The target was a general stress protein with an FMN-binding split barrel domain, from an unclassified Candidatus Omnitrophota bacterium.

Target sequence: MNREEVTDLIKDAGFGYLATTEGSQPRVRPMMPYLTEDGRELLVALLGRSRSIAQIKQNPKVEFCFVDRKMCYCRIVGKAKITGDAVKKAILWDNIPMLKQYFAGPQDQNFVLAEVTIESVEAMTPHQREPQAIRF

Starting minibinder: MEGRNPEVRRLAAELADARRSAGISDEGVSNQLGVIDAGDEENARKFVLLPPFEPDDRRRLADLIERLIEAVRRS

Predicted complex (target, then binder):
């Protein structure tokens, strides 16, 4: 798979699975992240009461997994940071329509932004013997 | 929802309360009810997946969404 195919996989999957840690315990939940156009970050909306906020603050090391219907998948290793960047919140708001069901707007106090800086990407198809590293 | 039968209006009020208890913005309730009222059941059901909810909040929200879908279908 190439970068464009992985970008399409992320879009077509609809949801990714975000792995965090809580002490020594792995935690996983579905998320609908937005891959920035420069390919450097995944933007994630969290509710202000989400346990993911404390987990990310304690350990910023995270991983996303996306799987499509063809059993192709990618794993994205990164570091998450809780921020309040208004421009990035607006980008996420404009690109993830379901956010309108949870929040009043990009400036809603319950709308928390996590920025995941991408460190590595691996992709796999059913026809491969080993994961392929993808340069973003 | 104002033009809807009393059951739909009652369930919409319960949904707004459940959202408030889960810490979700009141302003978003109109958008959510609009999705349900339009019969977009797939997107209506996706609501409880993002963002991840605490188990009791999720259970209550999911139940109310299913009951609203059915009530809108009947009206």
């Amino acid at each position: 798979m190439n970068r464009e195919e992985v970008t399409d996989l992320i879009k077509d999957a609809g949801f990714g699975y975000l792995a965090t840690t809580e002490g020594s315990q792995p935690r996983v939940r579905p998320m609908m992240p937005y891959l920035t156009e420069d390919g450097r970050e995944l933007l994630v909306a969290l509710l202000g009461r989400s346990r993911s906020i404390a987990q990310i603050k304690q350990n910023p090391k995270v991983e996303f997994c996306f799987v499509d219907r063809k059993m192709c998948y990618c794993r994205i290793v990164g570091k998450a940071k809780i921020t309040g960047d208004a421009v990035k919140k607006a980008i996420l708001w404009d690109n993830i329509p379901m956010l309108k069901q949870y929040f009043a707007g990009p400036q809603d106090q319950n709308f928390v932004l996590a920025e995941v800086t991408i460190e590595s990407v691996e992709a796999m198809t059913p026809h491969q013997r080993e994961p392929q590293a993808i340069r973003f | 929802m104002e033009g809807r039968n009393p059951e739909v209006r009652r369930l919409a009020a319960e949904l707004a309360d459940a959202r408030r208890s889960a810490g979700i913005s009141d302003e978003g309730v109109s958008n959510q009810l609009g999705v349900i009222d339009a019969g977009d059941e797939e997107n209506a059901r996706k609501f409880v997946l993002l963002p991840p909810f605490e188990p009791d909040d999720r259970r209550r929200l999911a139940d109310l969404i299913e009951r609203l879908i059915e009530a809108v279908r009947r009206s």

All structures and binding changes described here came from computation, and none was observed experimentally.

## Variant 1

With I24R, E27S and F53A, the binder underperformed the starting design badly in silico. Its loop residues Ile24 and Phe53 had both rested against the target's Leu47 and Tyr102, while Glu27 had met target Ala104. The variant could not be placed reliably. Losing nonpolar cover may have hurt, but no replacement was isolated.

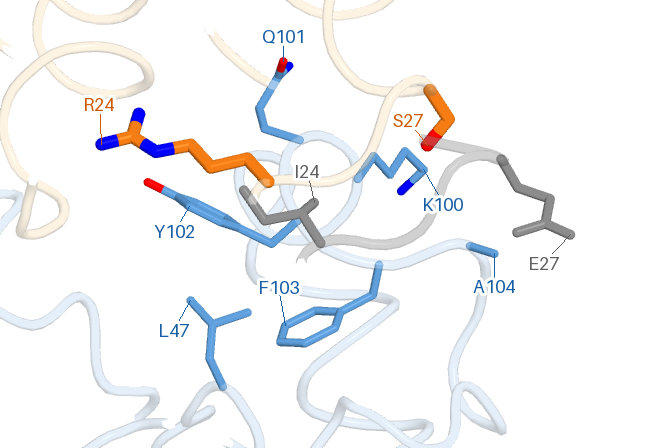
I24R and E27S near target Leu47, Tyr102 and Ala104, with old side chains gray, new ones orange and target residues blue. Dashes in these pictures mark polar contacts in a single prediction; the text goes by what most predictions agree on, which may be fewer bonds.

## Variant 2

S25G, L50I and F53M left predicted binding about unchanged. Binder Gly25 and Met53 made no lasting contacts. Ile50 kept only the target's Phe15, whereas Leu50 had also reached Met31, Met32 and Tyr102. The contacts did not explain why these losses cost so little. The starting design remained the current lead.

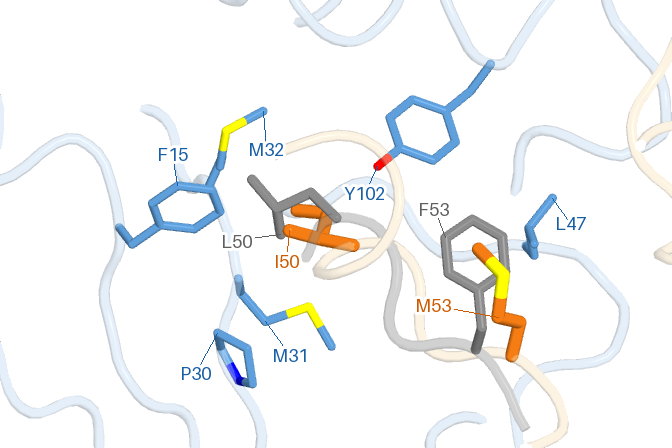
L50I and F53M with target Phe15, Met31, Met32, Leu47 and Tyr102.

## Variant 3

G28A alone gave weaker predicted binding and was not kept. Gly28, in the binder's second helix, had only grazed the target's Lys100, Gln101 and Phe103. No dependable pose emerged to show what the added methyl group did.

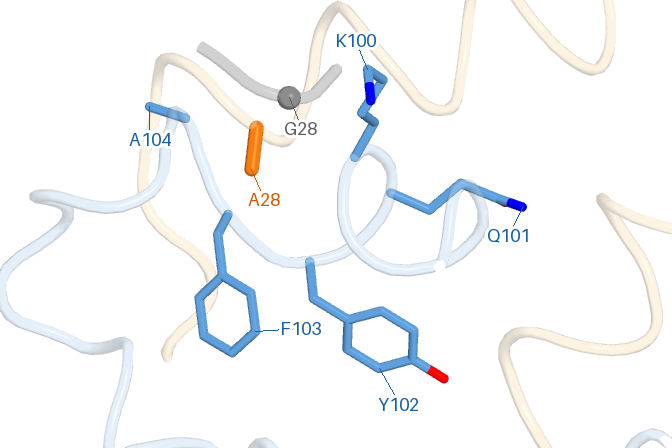
G28A beside the target stretch from Lys100 to Ala104.

## Variant 4

Combining G28A with L50F and P52D made predicted binding much stronger. Binder Ala28 now nestled against the target's Tyr102 and Phe103. In the binder's loop after the third helix, Phe50 lay across target Phe15, Pro30, Met31 and Met32, a nonpolar surface suited to an aromatic ring. Asp52 formed a salt bridge with target Arg29 and hydrogen bonds with Ser50 and Ser52, which proline's side chain could not offer.

Since G28A alone had hurt, the gain probably depended on one or both loop replacements. This variant became the current lead.

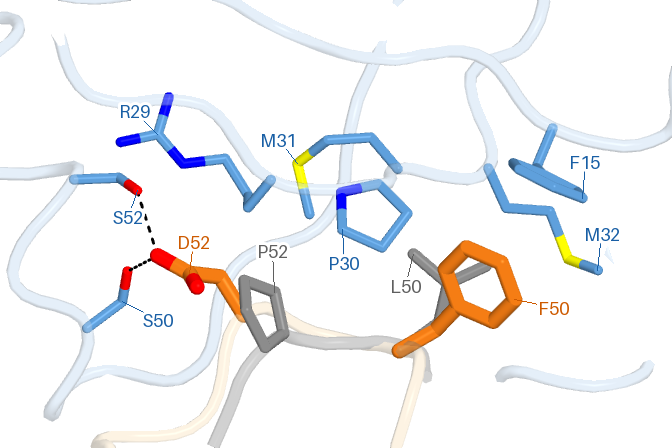
L50F and P52D with target Phe15, Arg29 to Met32, Ser50 and Ser52.

## Variant 5

The variant carrying K46E, F50Y and F53L fell far below the current lead in silico. Binder Glu46 touched target Phe15. Tyr50 hydrogen-bonded to the backbone of target Ala45 but left Phe15 and Pro30, and Leu53 gave up the contacts of Phe53 with target Leu47 and Tyr102. The new hydrogen bond apparently could not offset the combined changes.

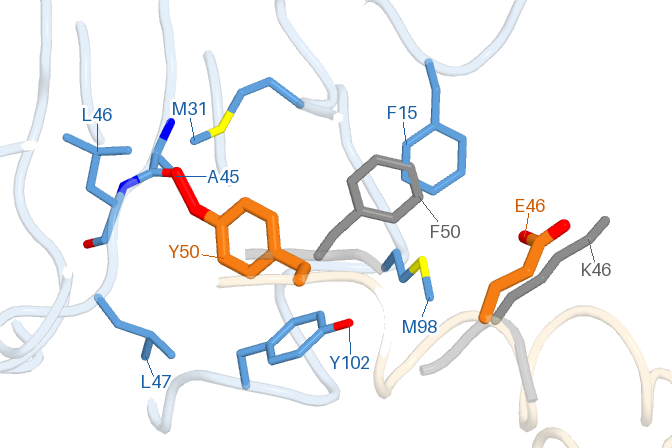
F50Y and K46E with target Phe15, Met31, Ala45, Met98 and Tyr102.

## Variant 6

Predicted binding was much weaker after R19N, I24S and L49W, and the complex was too uncertain to interpret. In the current lead, binder Arg19 had hydrogen-bonded to the backbone of target Gln101, Ile24 had leaned on Tyr102, and Leu49 had brushed Pro30. Which replacement did the damage was unclear.

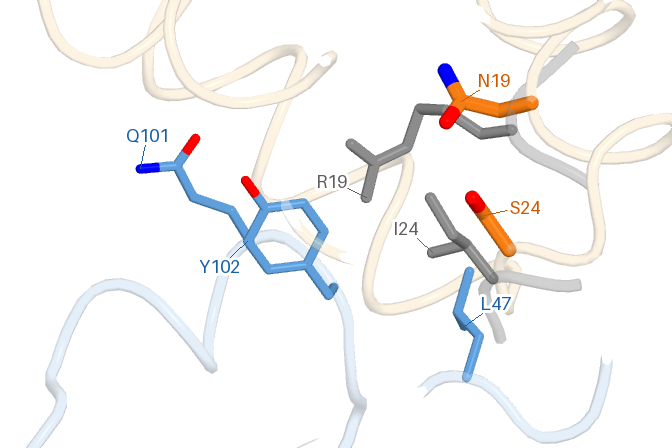
I24S and R19N near target Leu47, Gln101 and Tyr102.

## Variant 7

On its own, A22L underperformed the current lead in silico. The longer side chain, in the binder's first helix, settled against target Arg49, which alanine had hardly reached. However, binder Ile24 and Phe50 lost contacts with target Tyr102. Despite new contacts from the second helix, the rearrangement seemed to cost more than it gained.

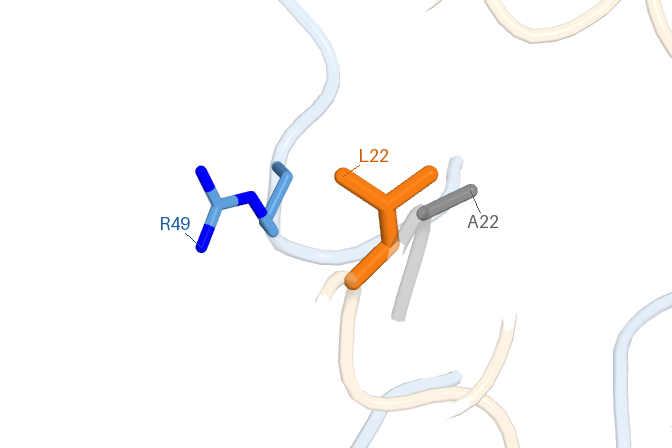
A22L next to target Arg49.

## Variant 8

F50V weakened predicted binding sharply. Binder Val50 still reached the target's Phe15, Met31 and Met32, but lost Pro30 and the backbone hydrogen bond to Tyr102. Nearby, binder Asp52 lost its salt bridge with target Arg29. Valine was probably too small to hold this version of the loop in place.

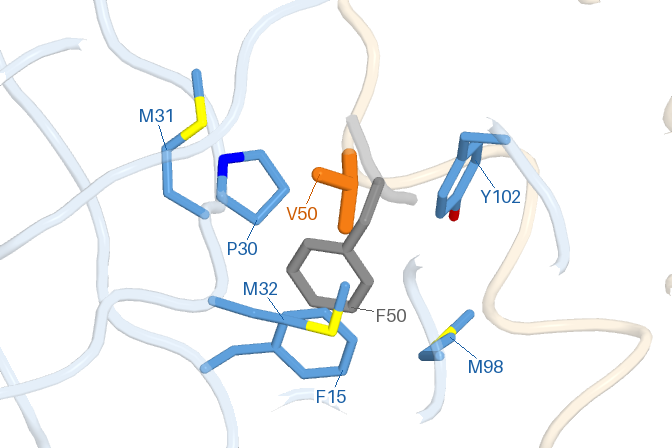
F50V with target Phe15, Pro30, Met31, Met32, Met98 and Tyr102.

## Variant 9

With P51M, the binder outperformed the current lead by a wide margin in silico. Its loop residue Pro51 had contacted the target's Leu47 and Tyr102. Methionine kept both and extended to Ala45, Leu46 and Phe103. The long, flexible side chain seemed to fill a nonpolar recess that proline had only bordered, outweighing the loss of binder Phe50's backbone hydrogen bond to target Tyr102. The replacement was carried forward.

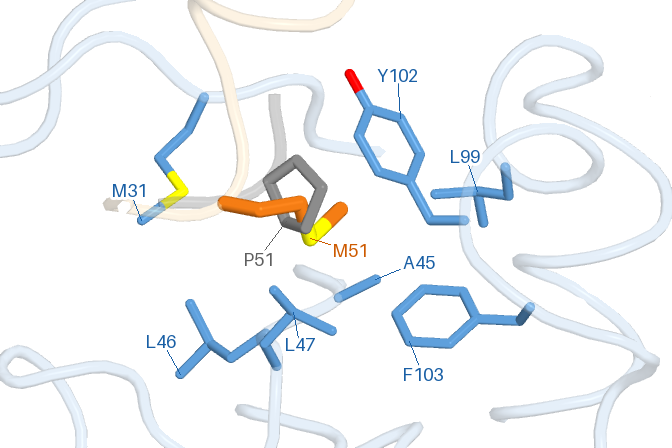
P51M among target Ala45, Leu46, Leu47, Tyr102 and Phe103.

## Variant 10

A22L, S25A and N43Q together performed about as well as the current lead in silico, and were not adopted. Binder Leu22 again met target Arg49, while Ala25 could not make serine's hydrogen bond to target Asp108. Gln43, like the asparagine before it, only skimmed the target's Met98 and Gln101. Small gains and losses may have cancelled.

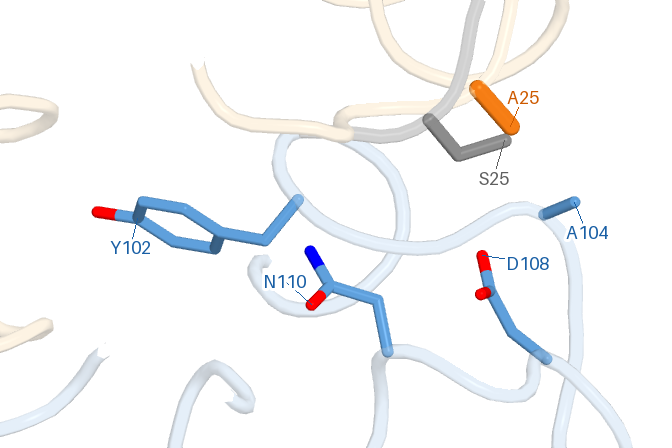
S25A near target Tyr102, Ala104, Asp108 and Asn110.

## Variant 11

Predicted binding grew stronger with R19L, A22L and L49E. Binder Leu19 gave up arginine's hydrogen bond to the backbone of target Gln101, Leu22 lay along Arg49, and Glu49 stayed at the fringe of Pro30. Binder Ala28 regained target Tyr102 as Ile24 lost it.

A22L had brought no gain in earlier variants, so its companions probably mattered, although their contacts did not show how. All three replacements entered the current lead.

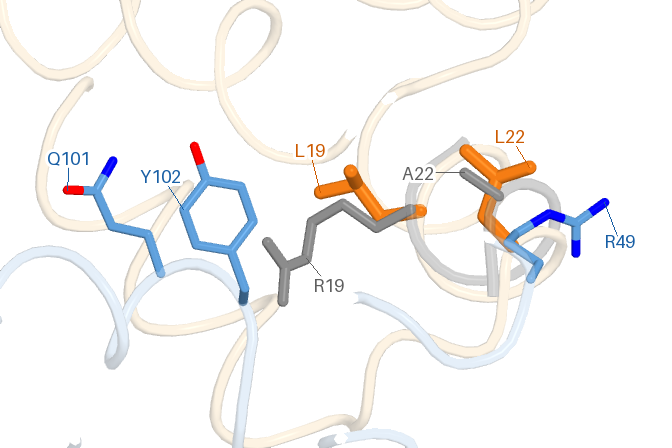
A22L and R19L with target Arg49, Gln101 and Tyr102.

## Variant 12

V35D, F50D and D52E caused a large drop in predicted binding, and no trustworthy pose was found. Binder Val35 had rested on target Gln101, Phe50 had covered Phe15, Pro30, Met32 and Met98, and Asp52 had bonded to Arg29, Ser50 and Ser52. Placing a charge on the nonpolar patch under Phe50 was a plausible cause, though not an isolated one.

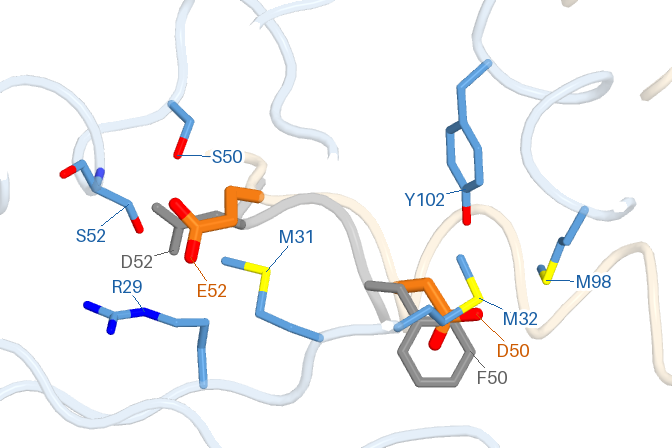
F50D and D52E laid onto the earlier design's pose, near target Arg29, Met32, Ser50, Ser52 and Met98.

## Variant 13

E27Q made no appreciable difference to predicted binding, so the current lead stood. Glutamine in the binder's second helix touched target Ala104 just as glutamate had, suggesting that this contact did not need a charge.

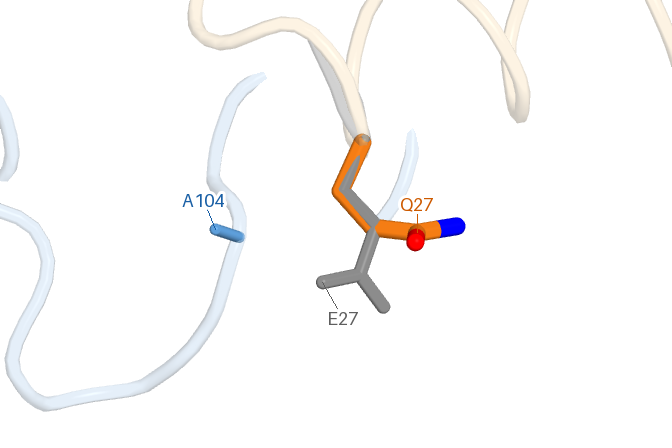
E27Q beside target Ala104.

## Variant 14

The N43G variant matched the current lead in silico without displacing it. This residue in the binder's third helix hydrogen-bonded to target Gln101 through its backbone, so glycine could keep the bond.

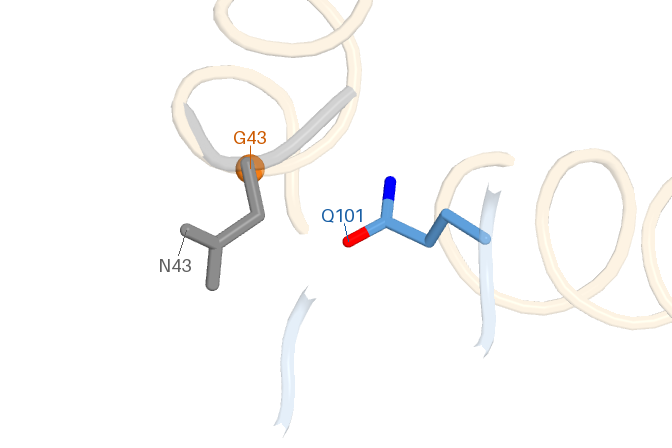
N43G beside target Gln101.

## Variant 15

D52W led to far weaker predicted binding. Binder Trp52 leaned on the target's Arg29 and Pro30, but the salt bridge with Arg29 vanished, along with the hydrogen bonds to Ser50, Ser52 and the Arg51 backbone. Binder Phe50 also shifted off target Pro30. This polar site appeared to value a compact hydrogen-bond acceptor over bulk.

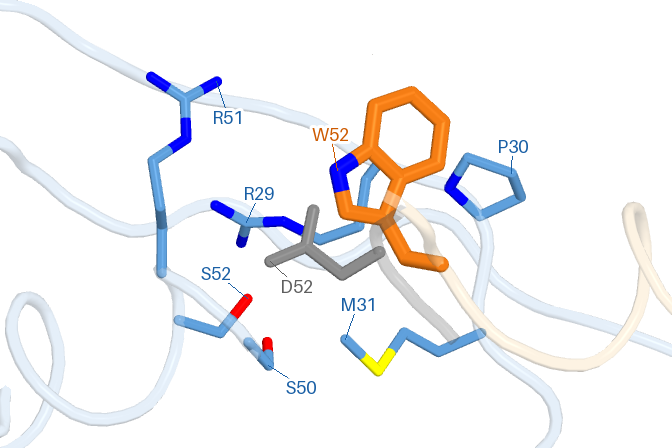
D52W with target Arg29, Pro30, Ser50, Arg51 and Ser52.

## Variant 16

With L22A, S25A and A28G, the binder underperformed in silico. Its Ala22 withdrew from target Arg49, and Gly28 lost Tyr102 and Phe103. Ala25 gained contacts with target Tyr102, Phe103 and Ala104, apparently without compensating. Leu22, Ala28 or both therefore seemed useful in this lead, although each had hurt when introduced alone into an earlier one.

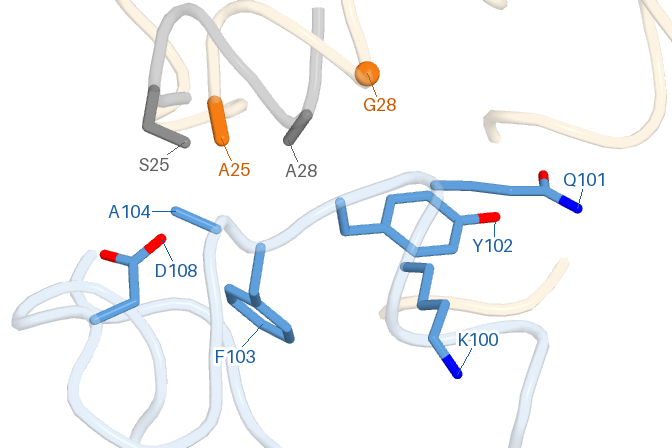
S25A and A28G with target Lys100 to Ala104 and Asp108.

## Variant 17

Predicted binding was weaker for S21M, F50Y and E54K. Binder Met21 stayed peripheral, and Tyr50 touched the same target residues as phenylalanine. Lys54, however, lost glutamate's salt bridge with target Arg51. The charge reversal was a likely contributor, even though binder Asp52 picked up a salt bridge with that arginine.

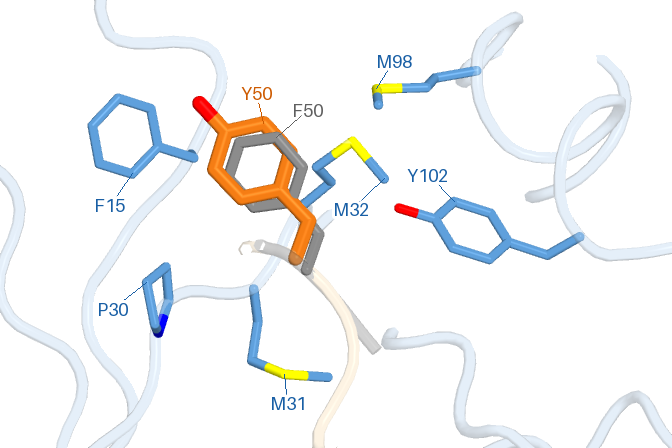
F50Y with target Phe15, Pro30, Met32, Met98 and Tyr102.

## Variant 18

G23L, F50L and P55R underperformed severely in silico, leaving the binder's placement uncertain. Its Gly23 had made a backbone hydrogen bond to target Asn110, Phe50 had covered the patch around Phe15, and Pro55 had sat near Arg51. Restricting the glycine loop, removing the aromatic ring or bringing like charges together could each have contributed.

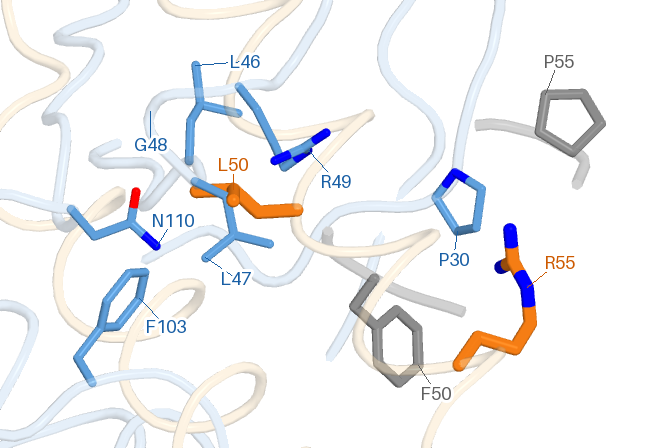
F50L and P55R laid onto the earlier design's pose, near target Pro30, Leu47, Arg49 and Asn110.

## Variant 19

S25Y left predicted binding much weaker. Binder Ser25 had only lightly touched the target, whereas tyrosine pressed against target Tyr102, Phe103 and Ala104 and hydrogen-bonded to the Lys100 backbone. Meanwhile, binder Glu27 and Ala28 lost their contacts with that same stretch. The large ring probably wedged the second helix away.

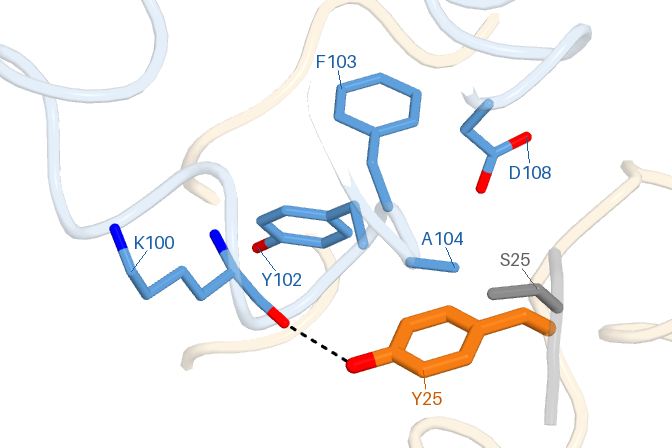
S25Y with target Lys100, Tyr102, Phe103, Ala104 and Asp108.

## What the predictions favored

Variant 11 was the best design overall, with a confidently modelled interface and much stronger predicted binding than the start. It carried R19L, A22L, G28A, L49E, L50F, P51M and P52D.

Final minibinder: MEGRNPEVRRLAAELADALRSLGISDEAVSNQLGVIDAGDEENARKFVEFMDFEPDDRRRLADLIERLIEAVRRS

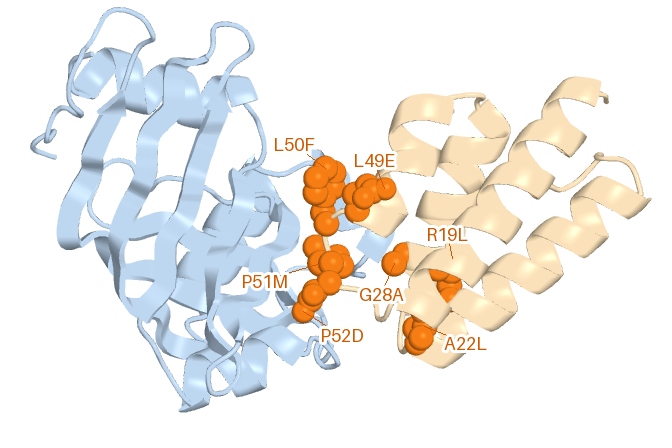
The final complex, with the target pale blue, the binder pale orange and side chains that differ from the start as orange spheres.

The predictions placed the heart of the interface in the binder's loop from position 50 to 54. They favored phenylalanine at 50 over the target's Phe15, Pro30, Met32 and Met98, and methionine at 51 reaching Ala45 to Leu47, Tyr102 and Phe103. They also favored aspartate at 52 facing target Arg29, Ser50 and Ser52. Less directly, they supported an acidic residue at 54 beside target Arg51.

Binder Phe47 and Phe53 added aromatic contacts with target Tyr102, although the first was never varied and the second gave way to methionine in one variant without a predicted cost. Leu22 and Ala28 were favored only in combination with other replacements, while positions 27 and 43 tolerated the changes tried singly.

The predictions argued against valine at binder position 50, tryptophan at 52 and a bulky ring at 25, where small residues were tolerated. Combinations that put a negative charge at 50 or a positive one at 54 also fared worse. New contacts tended to disappoint when they displaced the binder from target Tyr102 and Phe103 without replacing that cover, or broke its polar bonds around target Arg29.